The target is futalosine hydrolase from Bacteria, shown here as a sequence that may be one domain of the protein.

Target sequence: MKNPHMYHHILIVSAVYNELSSILDRLESPAALSAGGRKIICGRLEGESVRILITGPGIINTVQSLTAAVENLRPSIIIQTGCAGAFKESGLEVGDIGIATEEIDVQLGIELETGNYPLGELPFSLIEHRDLDLKNRYPLNRKLVDSALDILEDTLENNNTRIKKGPFITVSTITSTEKRARDLYRHFKPCMEQMEGCGAAFLSIHYGILFLEIRSASNMVGRRNVAAWNFNLAFERGTAAVLAIIRNIKMLRSK

Starting nanobody, numbered sequentially along the chain: QVQLQESGGGLVQPGGSLRLSCAASGSTSGIFEMGWYRQVPGKERELVATILISGKAFFADSARGRFTISRGNAKNTVYLQMNNLKPEDTAVYYCWSQDSGWFPRETWGQGTQVTVSS

Co-folded model of the target and the binder:
């Protein structure tokens, strides 16, 4: 009989605890360790070996935390989750689920005399690989994304939860105007805005690790109408989506 | 600001038990997790156990099975019950807390010495 030579675990990442608190409460055989000054939570979820990492917001926190976790023990897949702003033109509403097809760093480029949106293309790549030449856009695995969409549509039968795939944009300046929201949609056609995804996408391509990003809409992108925001609904819907993916992880990878 | 005060350290023989306490004061309403780290001189501080506001606990492998962690009635106090203590458990034990805000902040206690020696 062959000796086991590798244990495959799922690395689940989010910026803040509240996005993962229900998942943390469900862990079986819970444990914790430290690596690179980050707490890594370990356990089993839906019968699968998982690690959970709370990164803090933004690309810098995400990349530092993920590097520490991956160098400690390489996962078979990274799943980025959390809340996000939805673009109204995408058809998503508060409480809906987005699956990223691509991560776009909209603040990475060359300033143009015509304004800040869009930026000019960098004269160099951040990732240069035989078949990849990436500057500020990081594609996700197409088969993985399509499989995740099928799983979520099949398992989230609530007609009140829309599930869509599309580009995500990563920002370091949270959009607060309708003009910026329209400009971003016109140029990038994103479904969601958030602060972490490009960090995780870059890191996963760098290490050659499967990557999936699934987020729940807590608000609409545009003028900050805080009264219309719903973090509790987003936490609930995001948790349900992540659990559905974990329950179906073998089906996800077989396609 | 959050302030953490530890108590309960001391000298104990191998196989013995100690109970550490940590009380949080100040702006405690945002704390979602509390726990204990320990440090041997010349080594990095290592996680021992943590507990969420929900009561869910997480343990390092070295502590699993021998230590338990709990919160007090007001949820602003955390206890570490350490049983079957070994010489390698000798360290300064630090209380730790973290809040749930968009910019999470850690707070550390001053530490309490635990010595396991015959």
């Amino acid at each position: 009989m062959k000796n086991p030579h590798m244990y495959h675990h799922i690395l689940i990442v989010s910026a803040v605890y509240n996005e993962l608190s229900s998942i943390l409460d469900r862990l079986e055989s819970p444990a914790a360790l430290s690596a690179g000054g980050r707490k890594i939570i370990c356990g089993r979820l839906e019968g699968e070996s998982v690690r959970i990492l709370i990164t803090g917001p933004g690309i810098i926190n995400t990349v530092q935390s993920l590097t520490a976790a991956v160098e400690n023990l390489r996962p078979s897949i990274i799943i980025q989750t959390g809340c996000a702003g939805a673009f109204k033109e995408s058809g998503l509403e508060v409480g809906d689920i987005g699956i990223a097809t691509e991560e776009i760093d909209v603040q990475l480029g060359i300033e143009l005399e015509t304004g800040n949106y869009p930026l000019g293309e960098l004269p160099f790549s951040l990732i240069e690989h035989r078949d990849l030449d990436l500057k500020n856009r990081y594609p996700l695995n197409r088969k993985l994304v399509d499989s995740a969409l099928d799983i979520l549509e099949d398992t989230l039968e609530n007609n009140n939860t829309r599930i869509k795939k599309g580009p995500f944009i990563t920002v370091s300046t949270i959009t607060s105007t309708e003009k910026r929201a329209r400009d971003l949609y016109r140029h990038f056609k994103p479904c969601m805005e958030q602060m972490e995804g490009c960090g995780a996408a870059f890191l996963s391509i760098h290490y050659g690790i499967l990557f999936l990003e699934i987020r729940s809409a807590s608000n609409m992108v545009g003028r900050r109408n805080v009264a219309a925001w719903n973090f509790n609904l987003a936490f609930e819907r995001g948790t349900a989506a992540v659990l559905a993916i974990i329950r179906n992880i073998k089906m996800l990878r077989s396609k | 600001q959050v302030q953490l005060q530890e108590s309960g350290g001391g000298l104990v023989q191998p196989g013995g038990s100690l109970r550490l306490s940590c009380a949080a004061s100040g702006s405690t309403s945002g704390i979602f997790e509390m726990g204990w780290y320990r440090q041997v001189p010349g080594k990095e501080r290592e996680l021992v156990a943590t507990i969420l506001i929900s009561g869910k606990a997480f343990f390092a492998d070295s502590a699993r099975g021998r230590f338990t962690i709990s919160r007090g009635n007001a949820k602003n106090t955390v206890y570490l019950q350490m049983n079957n203590l070994k010489p390698e458990d000798t360290a300064v034990y630090y209380c730790w807390s973290q809040d749930s805000g968009w910019f999470p902040r850690e707070t550390w206690g001053q530490g309490t010495q635990v010595t396991v020696s015959s």

Everything below is computed, not measured: the structures are models, and the effect of each sequence change is inferred from how a structure prediction model scores the resulting interface.

### S54R + S100R

Tagged S54R + S100R; the binder is now predicted to bind the target far less readily. S54 lies in CDR2 of the binder, where it hydrogen-bonds to the target's D25, an acidic helix residue. S100, in CDR3, only grazes the target's N18. With both serines replaced by arginine, the model no longer settles on a reliable arrangement, so there are no new contacts to compare. Arginine's positive charge might have been expected to suit D25, so its bulk may be the difficulty. The two mutations were made together, and neither can be singled out. The starting design remains the current lead.

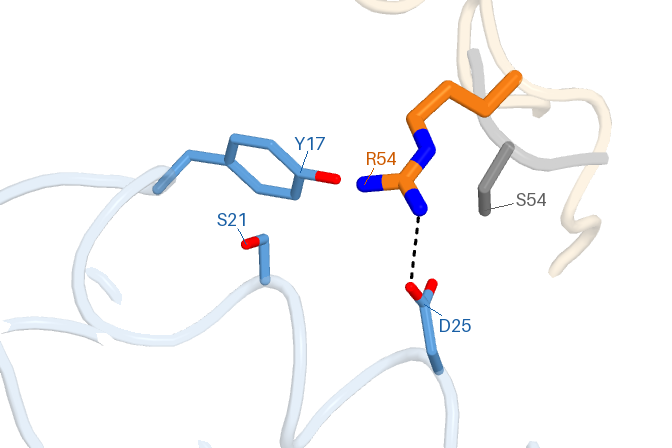
Close-up of S54R, with the old side chain in gray, the new one in orange and the target's Y17, S21 and D25 in blue. These views use one predicted model apiece and draw its polar contacts as dashes; the description keeps to bonds found in a majority of the models.

### P104M

P104M yields a binder that, compared to the current lead, is predicted to grip the target more firmly. Residue 104 sits in CDR3 of the binder. As proline, it has no lasting contact with the target. As methionine, it rests against I54, a strand residue of the target. The likely reason is that methionine's longer nonpolar side chain adds a hydrophobic contact where there was none. The variant becomes the current lead, and M104 is carried forward.

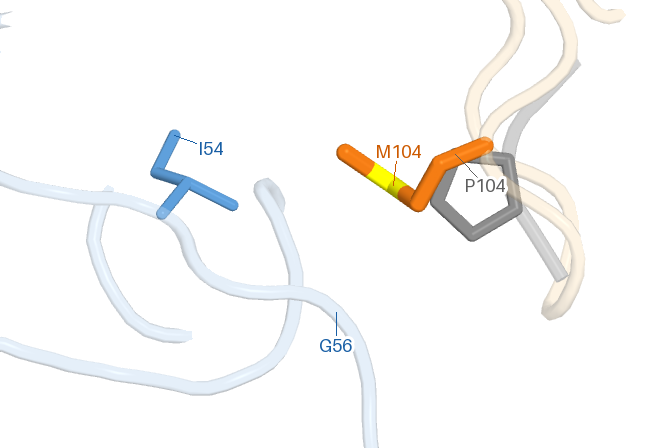
Close-up of P104M beside the target's I54 and G56.

### F58P

F58P / the target: strongly unfavorable, by prediction. In the current lead, F58 of CDR2 lies among four nonpolar target residues: L24 on a helix, P30 in a loop, and A31 and I41 on strands. Proline in its place leaves the model without a dependable pose. Proline is smaller and lacks the aromatic ring, so it probably cannot fill the same greasy surface. The current lead keeps F58.

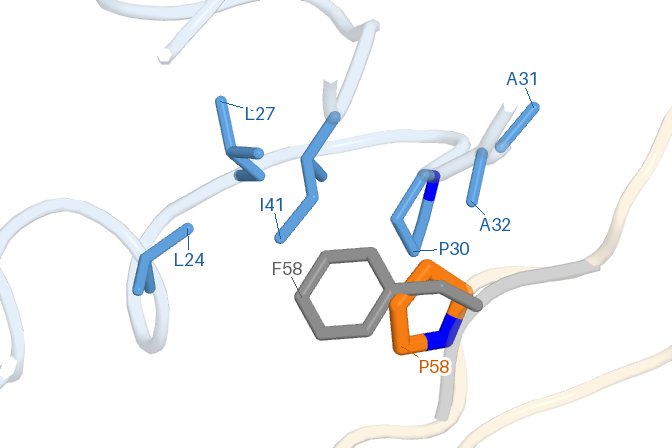
Close-up of F58P with the target's L24, L27, P30, A31, A32 and I41.

### L52I

L52I — call: no real difference predicted. L52, in CDR2 of the binder, packs against the target's Y17 and L24. Isoleucine makes only light contact with L24 and D25. Other binder residues gain, however: F32 now packs on the target's S21 and L24, and E33 forms a hydrogen bond to Y17. These gains may offset what residue 52 gives up, since isoleucine is as nonpolar as leucine and the same size. The mutation is not carried forward, and L52 stays in the current lead.

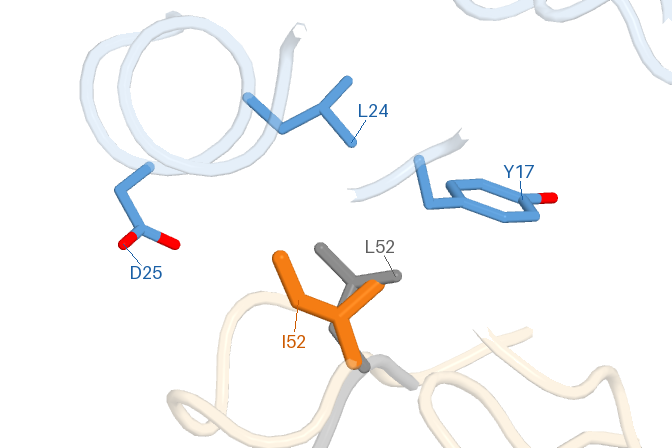
Close-up of L52I with the target's Y17, L24 and D25.

### L52A

In the L52A variant, the binder's predicted hold on the target is far weaker. The position is the same one in CDR2, where leucine packs on the target's Y17 and L24. With alanine there, no trustworthy pose emerges. Alanine is nonpolar too, but much smaller, so the comparison with isoleucine suggests that this spot needs bulk as well as greasiness. L52 remains in the current lead.

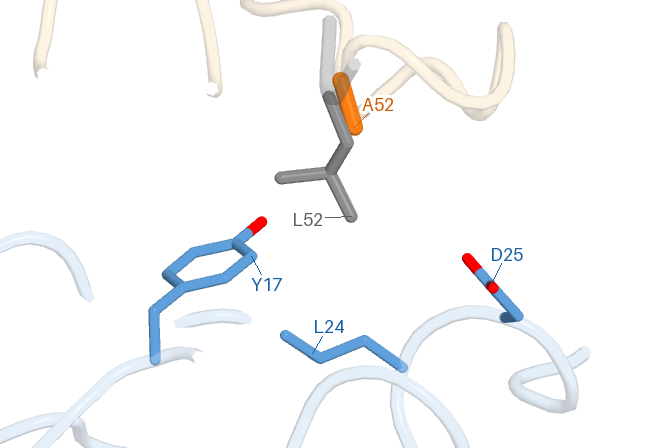
Close-up of L52A with the target's Y17, L24 and D25.

### A57I + F58Y

Predicted binding by the A57I + F58Y variant trails far behind that of the current lead. Both residues are in CDR2. A57 lightly touches the target's P30, while F58 packs against L24, P30, A31 and I41. After the change, the model offers no arrangement it can stand behind. Tyrosine keeps the ring but adds a polar hydroxyl, and isoleucine adds bulk beside it; either could disturb a snug nonpolar contact. The pair does not show which one matters, and the current lead is unchanged.

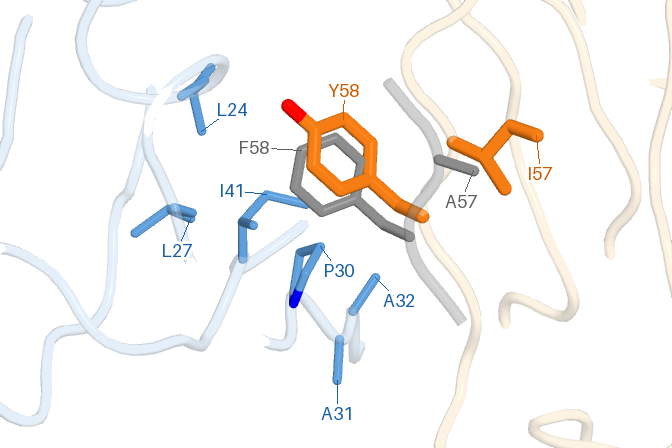
Close-up of A57I and F58Y with the target's L24, L27, P30, A31, A32 and I41.

### T50N

Tagged T50N; the binder is now predicted to bind the target far less readily. T50, at the start of CDR2, merely brushes the target's K39, a basic strand residue. Asparagine gives no pose firm enough to read. Such a slight contact does not explain so large a predicted loss, and the cause stays open. T50 is retained in the current lead.

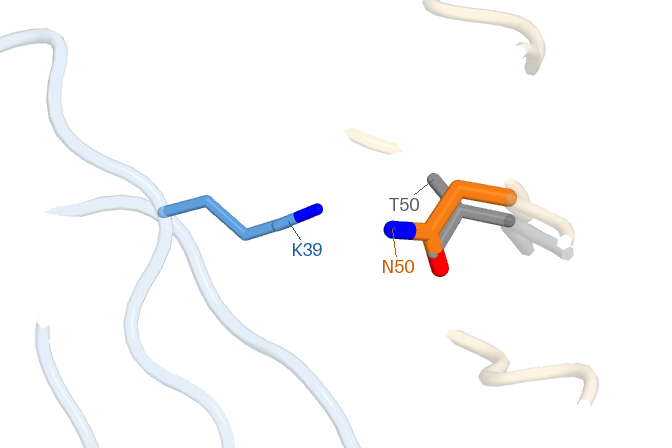
Close-up of T50N with the target's K39.

### L52I + F103S

L52I + F103S yields a binder that, compared to the current lead, is predicted to grip the target more firmly. At position 52, the packing on the target's Y17 and L24 again gives way to light touches on L24 and D25. F32 again picks up S21 and L24, and E33 again hydrogen-bonds to Y17. Residue 103, in CDR3, has no lasting target contact as either phenylalanine or serine. L52I alone made no real difference, so the predicted gain seems to depend on F103S, at least when isoleucine is at 52. The contacts do not show how. Both mutations are carried forward in the new current lead.

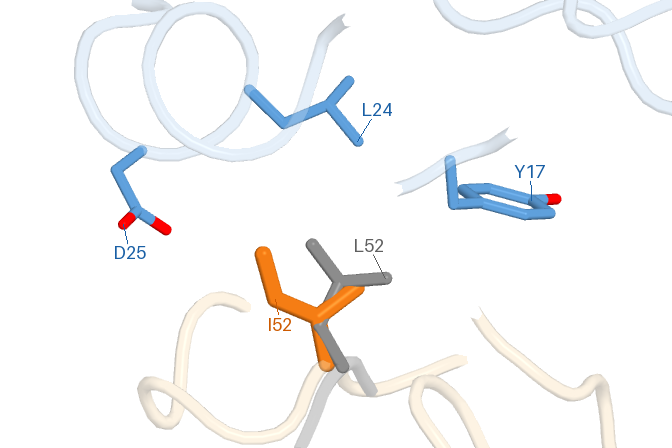
Close-up of L52I with the target's Y17, L24 and D25.

### G101M + W102L

G101M + W102L / the target: unfavorable, by prediction. These CDR3 neighbors meet one edge of the site. Residue 101 lightly touches the target's V16 and N18 both before and after the change. W102 packs on V16 and on F231, a helix residue; leucine keeps V16 but loses F231. The binder's E33 gains packing on Y17, evidently without making up the difference. Leucine's smaller, non-aromatic side chain may simply cover less of the target, though G101M could also contribute. The current lead keeps G101 and W102.

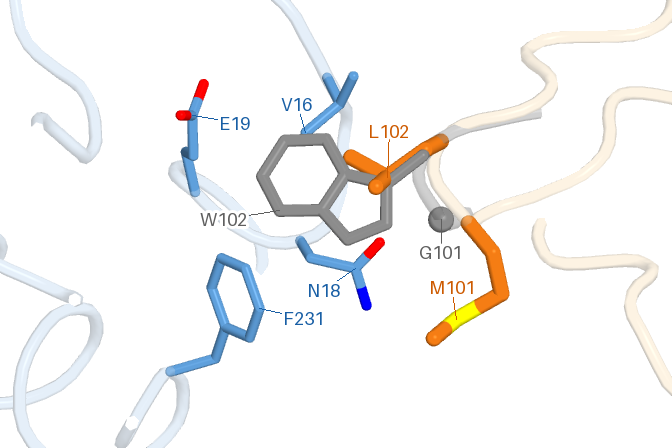
Close-up of G101M and W102L with the target's V16, N18, E19 and F231.

### K56V

K56V — call: far worse, as predicted. In the current lead, K56 of CDR2 hydrogen-bonds to the backbone of the target's D25 and L27 and also packs on D25 and P30. Valine can do none of that hydrogen bonding. It packs on P30 and I41 instead, and the whole binder shifts. E33 then packs on K39, T50 hydrogen-bonds to K39 and F58 reaches A32, but F32 loses S21 and L24, and L47 loses A32. The likely cause is the loss of lysine's charge and hydrogen bonds beside an acidic residue. K56 stays.

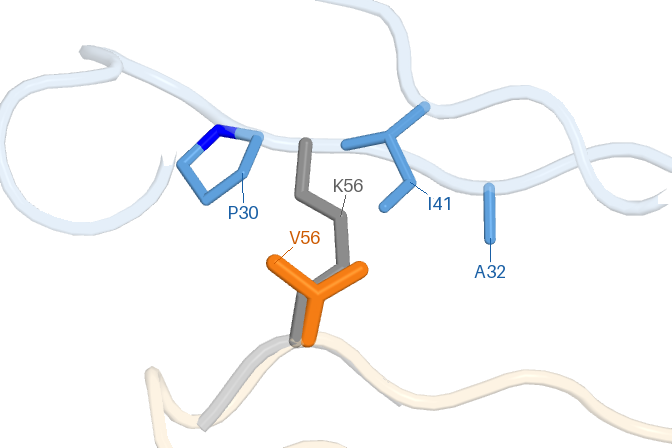
Close-up of K56V, with the old binder laid onto the new pose, and the target's P30, A32 and I41.

### F58Y + F59L

In the F58Y + F59L variant, the binder's predicted hold on the target is far weaker. In the current lead, F58 packs on the target's P30, A31 and I41. Tyrosine packs on L24, P30 and I41, and hydrogen-bonds to the backbone of L24, but loses A31. Residue 59 keeps its backbone-to-backbone hydrogen bond with A32, and L47 gains packing on L33. On paper this looks like a fair exchange, so the contacts do not account for the large predicted loss. Nor does the pair show which mutation is responsible. The current lead stands.

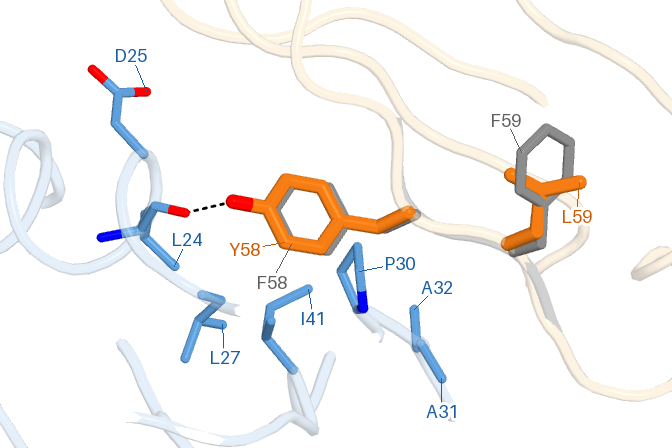
Close-up of F58Y and F59L with the target's L24, D25, L27, P30, A31, A32 and I41.

### F58P + W96I

Predicted binding by the F58P + W96I variant trails far behind that of the current lead. F58 provides the CDR2 packing on P30, A31 and I41, while W96, in CDR3, packs on the target's K39. The model finds no convincing pose with both replaced. F58P alone had already caused a large predicted loss in an earlier lead, so proline's poor fit is probably enough to explain this result. What W96I does by itself cannot be told. Both original residues stay in the current lead.

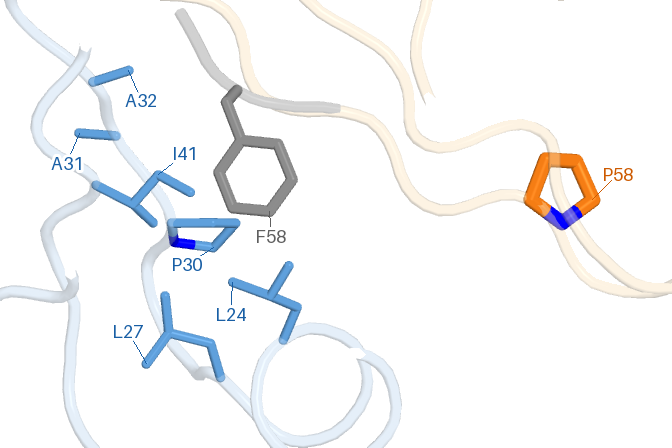
Close-up of F58P, with the variant laid onto the earlier design's pose, and the target's L24, L27, P30, A31, A32 and I41.

### K56W

Tagged K56W; the binder is now predicted to bind the target far less readily. K56 again starts with its hydrogen bonds to the backbone of D25 and L27 and its packing on D25 and P30. With tryptophan, the model cannot place the binder reliably. Tryptophan is large but uncharged, and valine, small and uncharged, also fared far worse. Together they suggest that lysine's positive charge matters here more than size. K56 is kept.

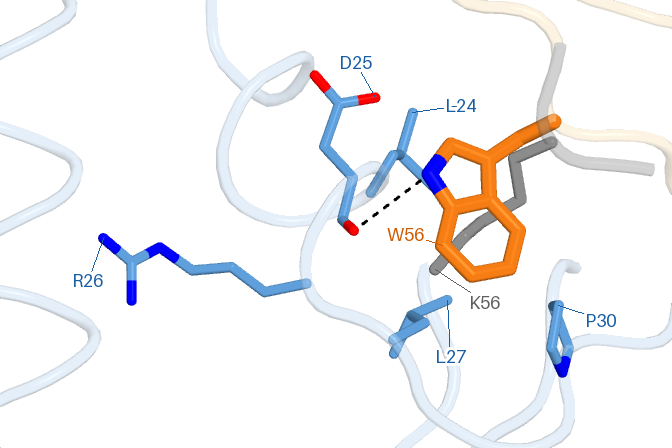
Close-up of K56W with the target's L24, D25, R26, L27 and P30.

### E33D

E33D yields a binder that, compared to the current lead, is predicted to grip the target far more firmly. E33, in CDR1, hydrogen-bonds to the target's Y17 and forms a salt bridge with K39. Aspartate keeps both and also packs on Y17. Nearby, L47 gains packing on L33 and a hydrogen bond from its own backbone to S34, and T50 hydrogen-bonds to K39. In exchange, F32 loses L24, W96 loses K39 and M104 loses G56. Aspartate carries the same negative charge on a shorter side chain, which may let the binder sit better around K39. D33 is carried forward in the new current lead.

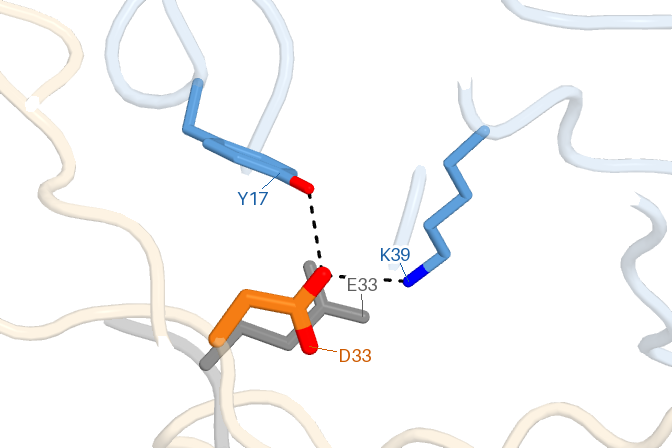
Close-up of E33D with the target's Y17 and K39.

### F59R

F59R / the target: no real effect predicted. F59, in CDR2, meets the target through a backbone-to-backbone hydrogen bond with A32, and arginine keeps it. The one recorded loss is at I52, which no longer packs on L24. Since a large aromatic and a charged side chain fare about the same, the side chain at 59 probably matters little. F59 stays in the current lead.

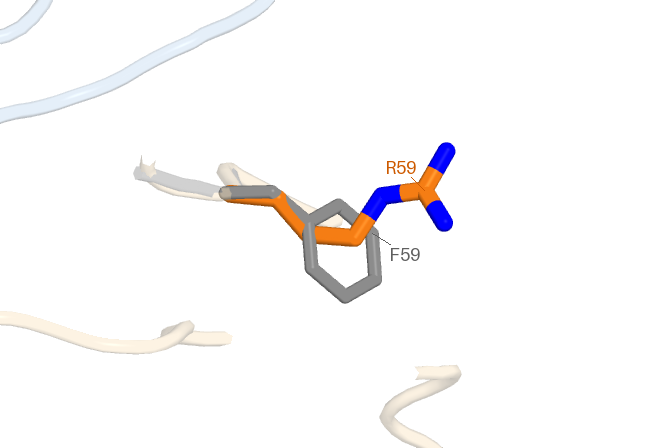
Close-up of F59R, where no target residue is close enough to be drawn.

### The final design

The overall best is the E33D variant, which carries E33D, L52I, F103S and P104M relative to the starting nanobody and is predicted to bind far more strongly than it.

Final sequence: QVQLQESGGGLVQPGGSLRLSCAASGSTSGIFDMGWYRQVPGKERELVATIIISGKAFFADSARGRFTISRGNAKNTVYLQMNNLKPEDTAVYYCWSQDSGWSMRETWGQGTQVTVSS

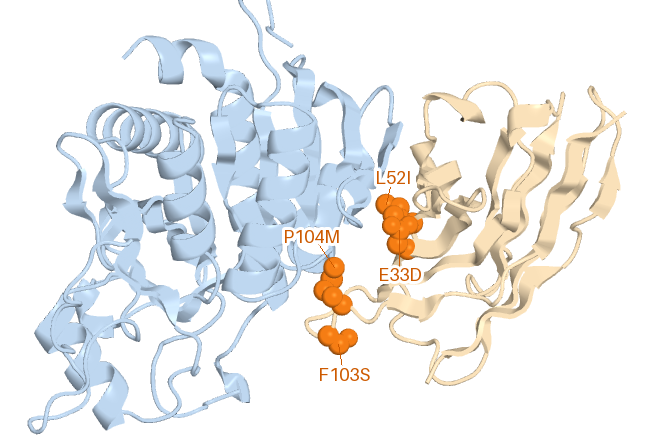
The whole final complex, with the target in pale blue, the binder in pale orange and the side chains that differ from the start as orange spheres.

### What this target wants from a binder

The predictions favor a binder that joins a greasy CDR2 to a few well-placed charges. At 33, they favor a short acid that pairs with the target's K39 and reaches Y17. At 56, they favor lysine, bonded to the backbone of D25 and L27; both uncharged replacements fared far worse. At 58, phenylalanine against P30, A31 and I41 is the safest choice: proline is strongly disfavored, and tyrosine did badly both times, though never alone. Position 52 calls for a bulky aliphatic residue, leucine or isoleucine, and not alanine.

In CDR3, methionine at 104 adds useful nonpolar contact near I54, and tryptophan at 102 spans V16 and F231, though its replacement was tested only alongside another change. Serine at 103 helps in company with I52, for reasons the contacts leave open. T50 is best left alone, and so, more tentatively, is S54, changed only together with S100. Position 59 tolerates arginine and looks like the freest place to vary.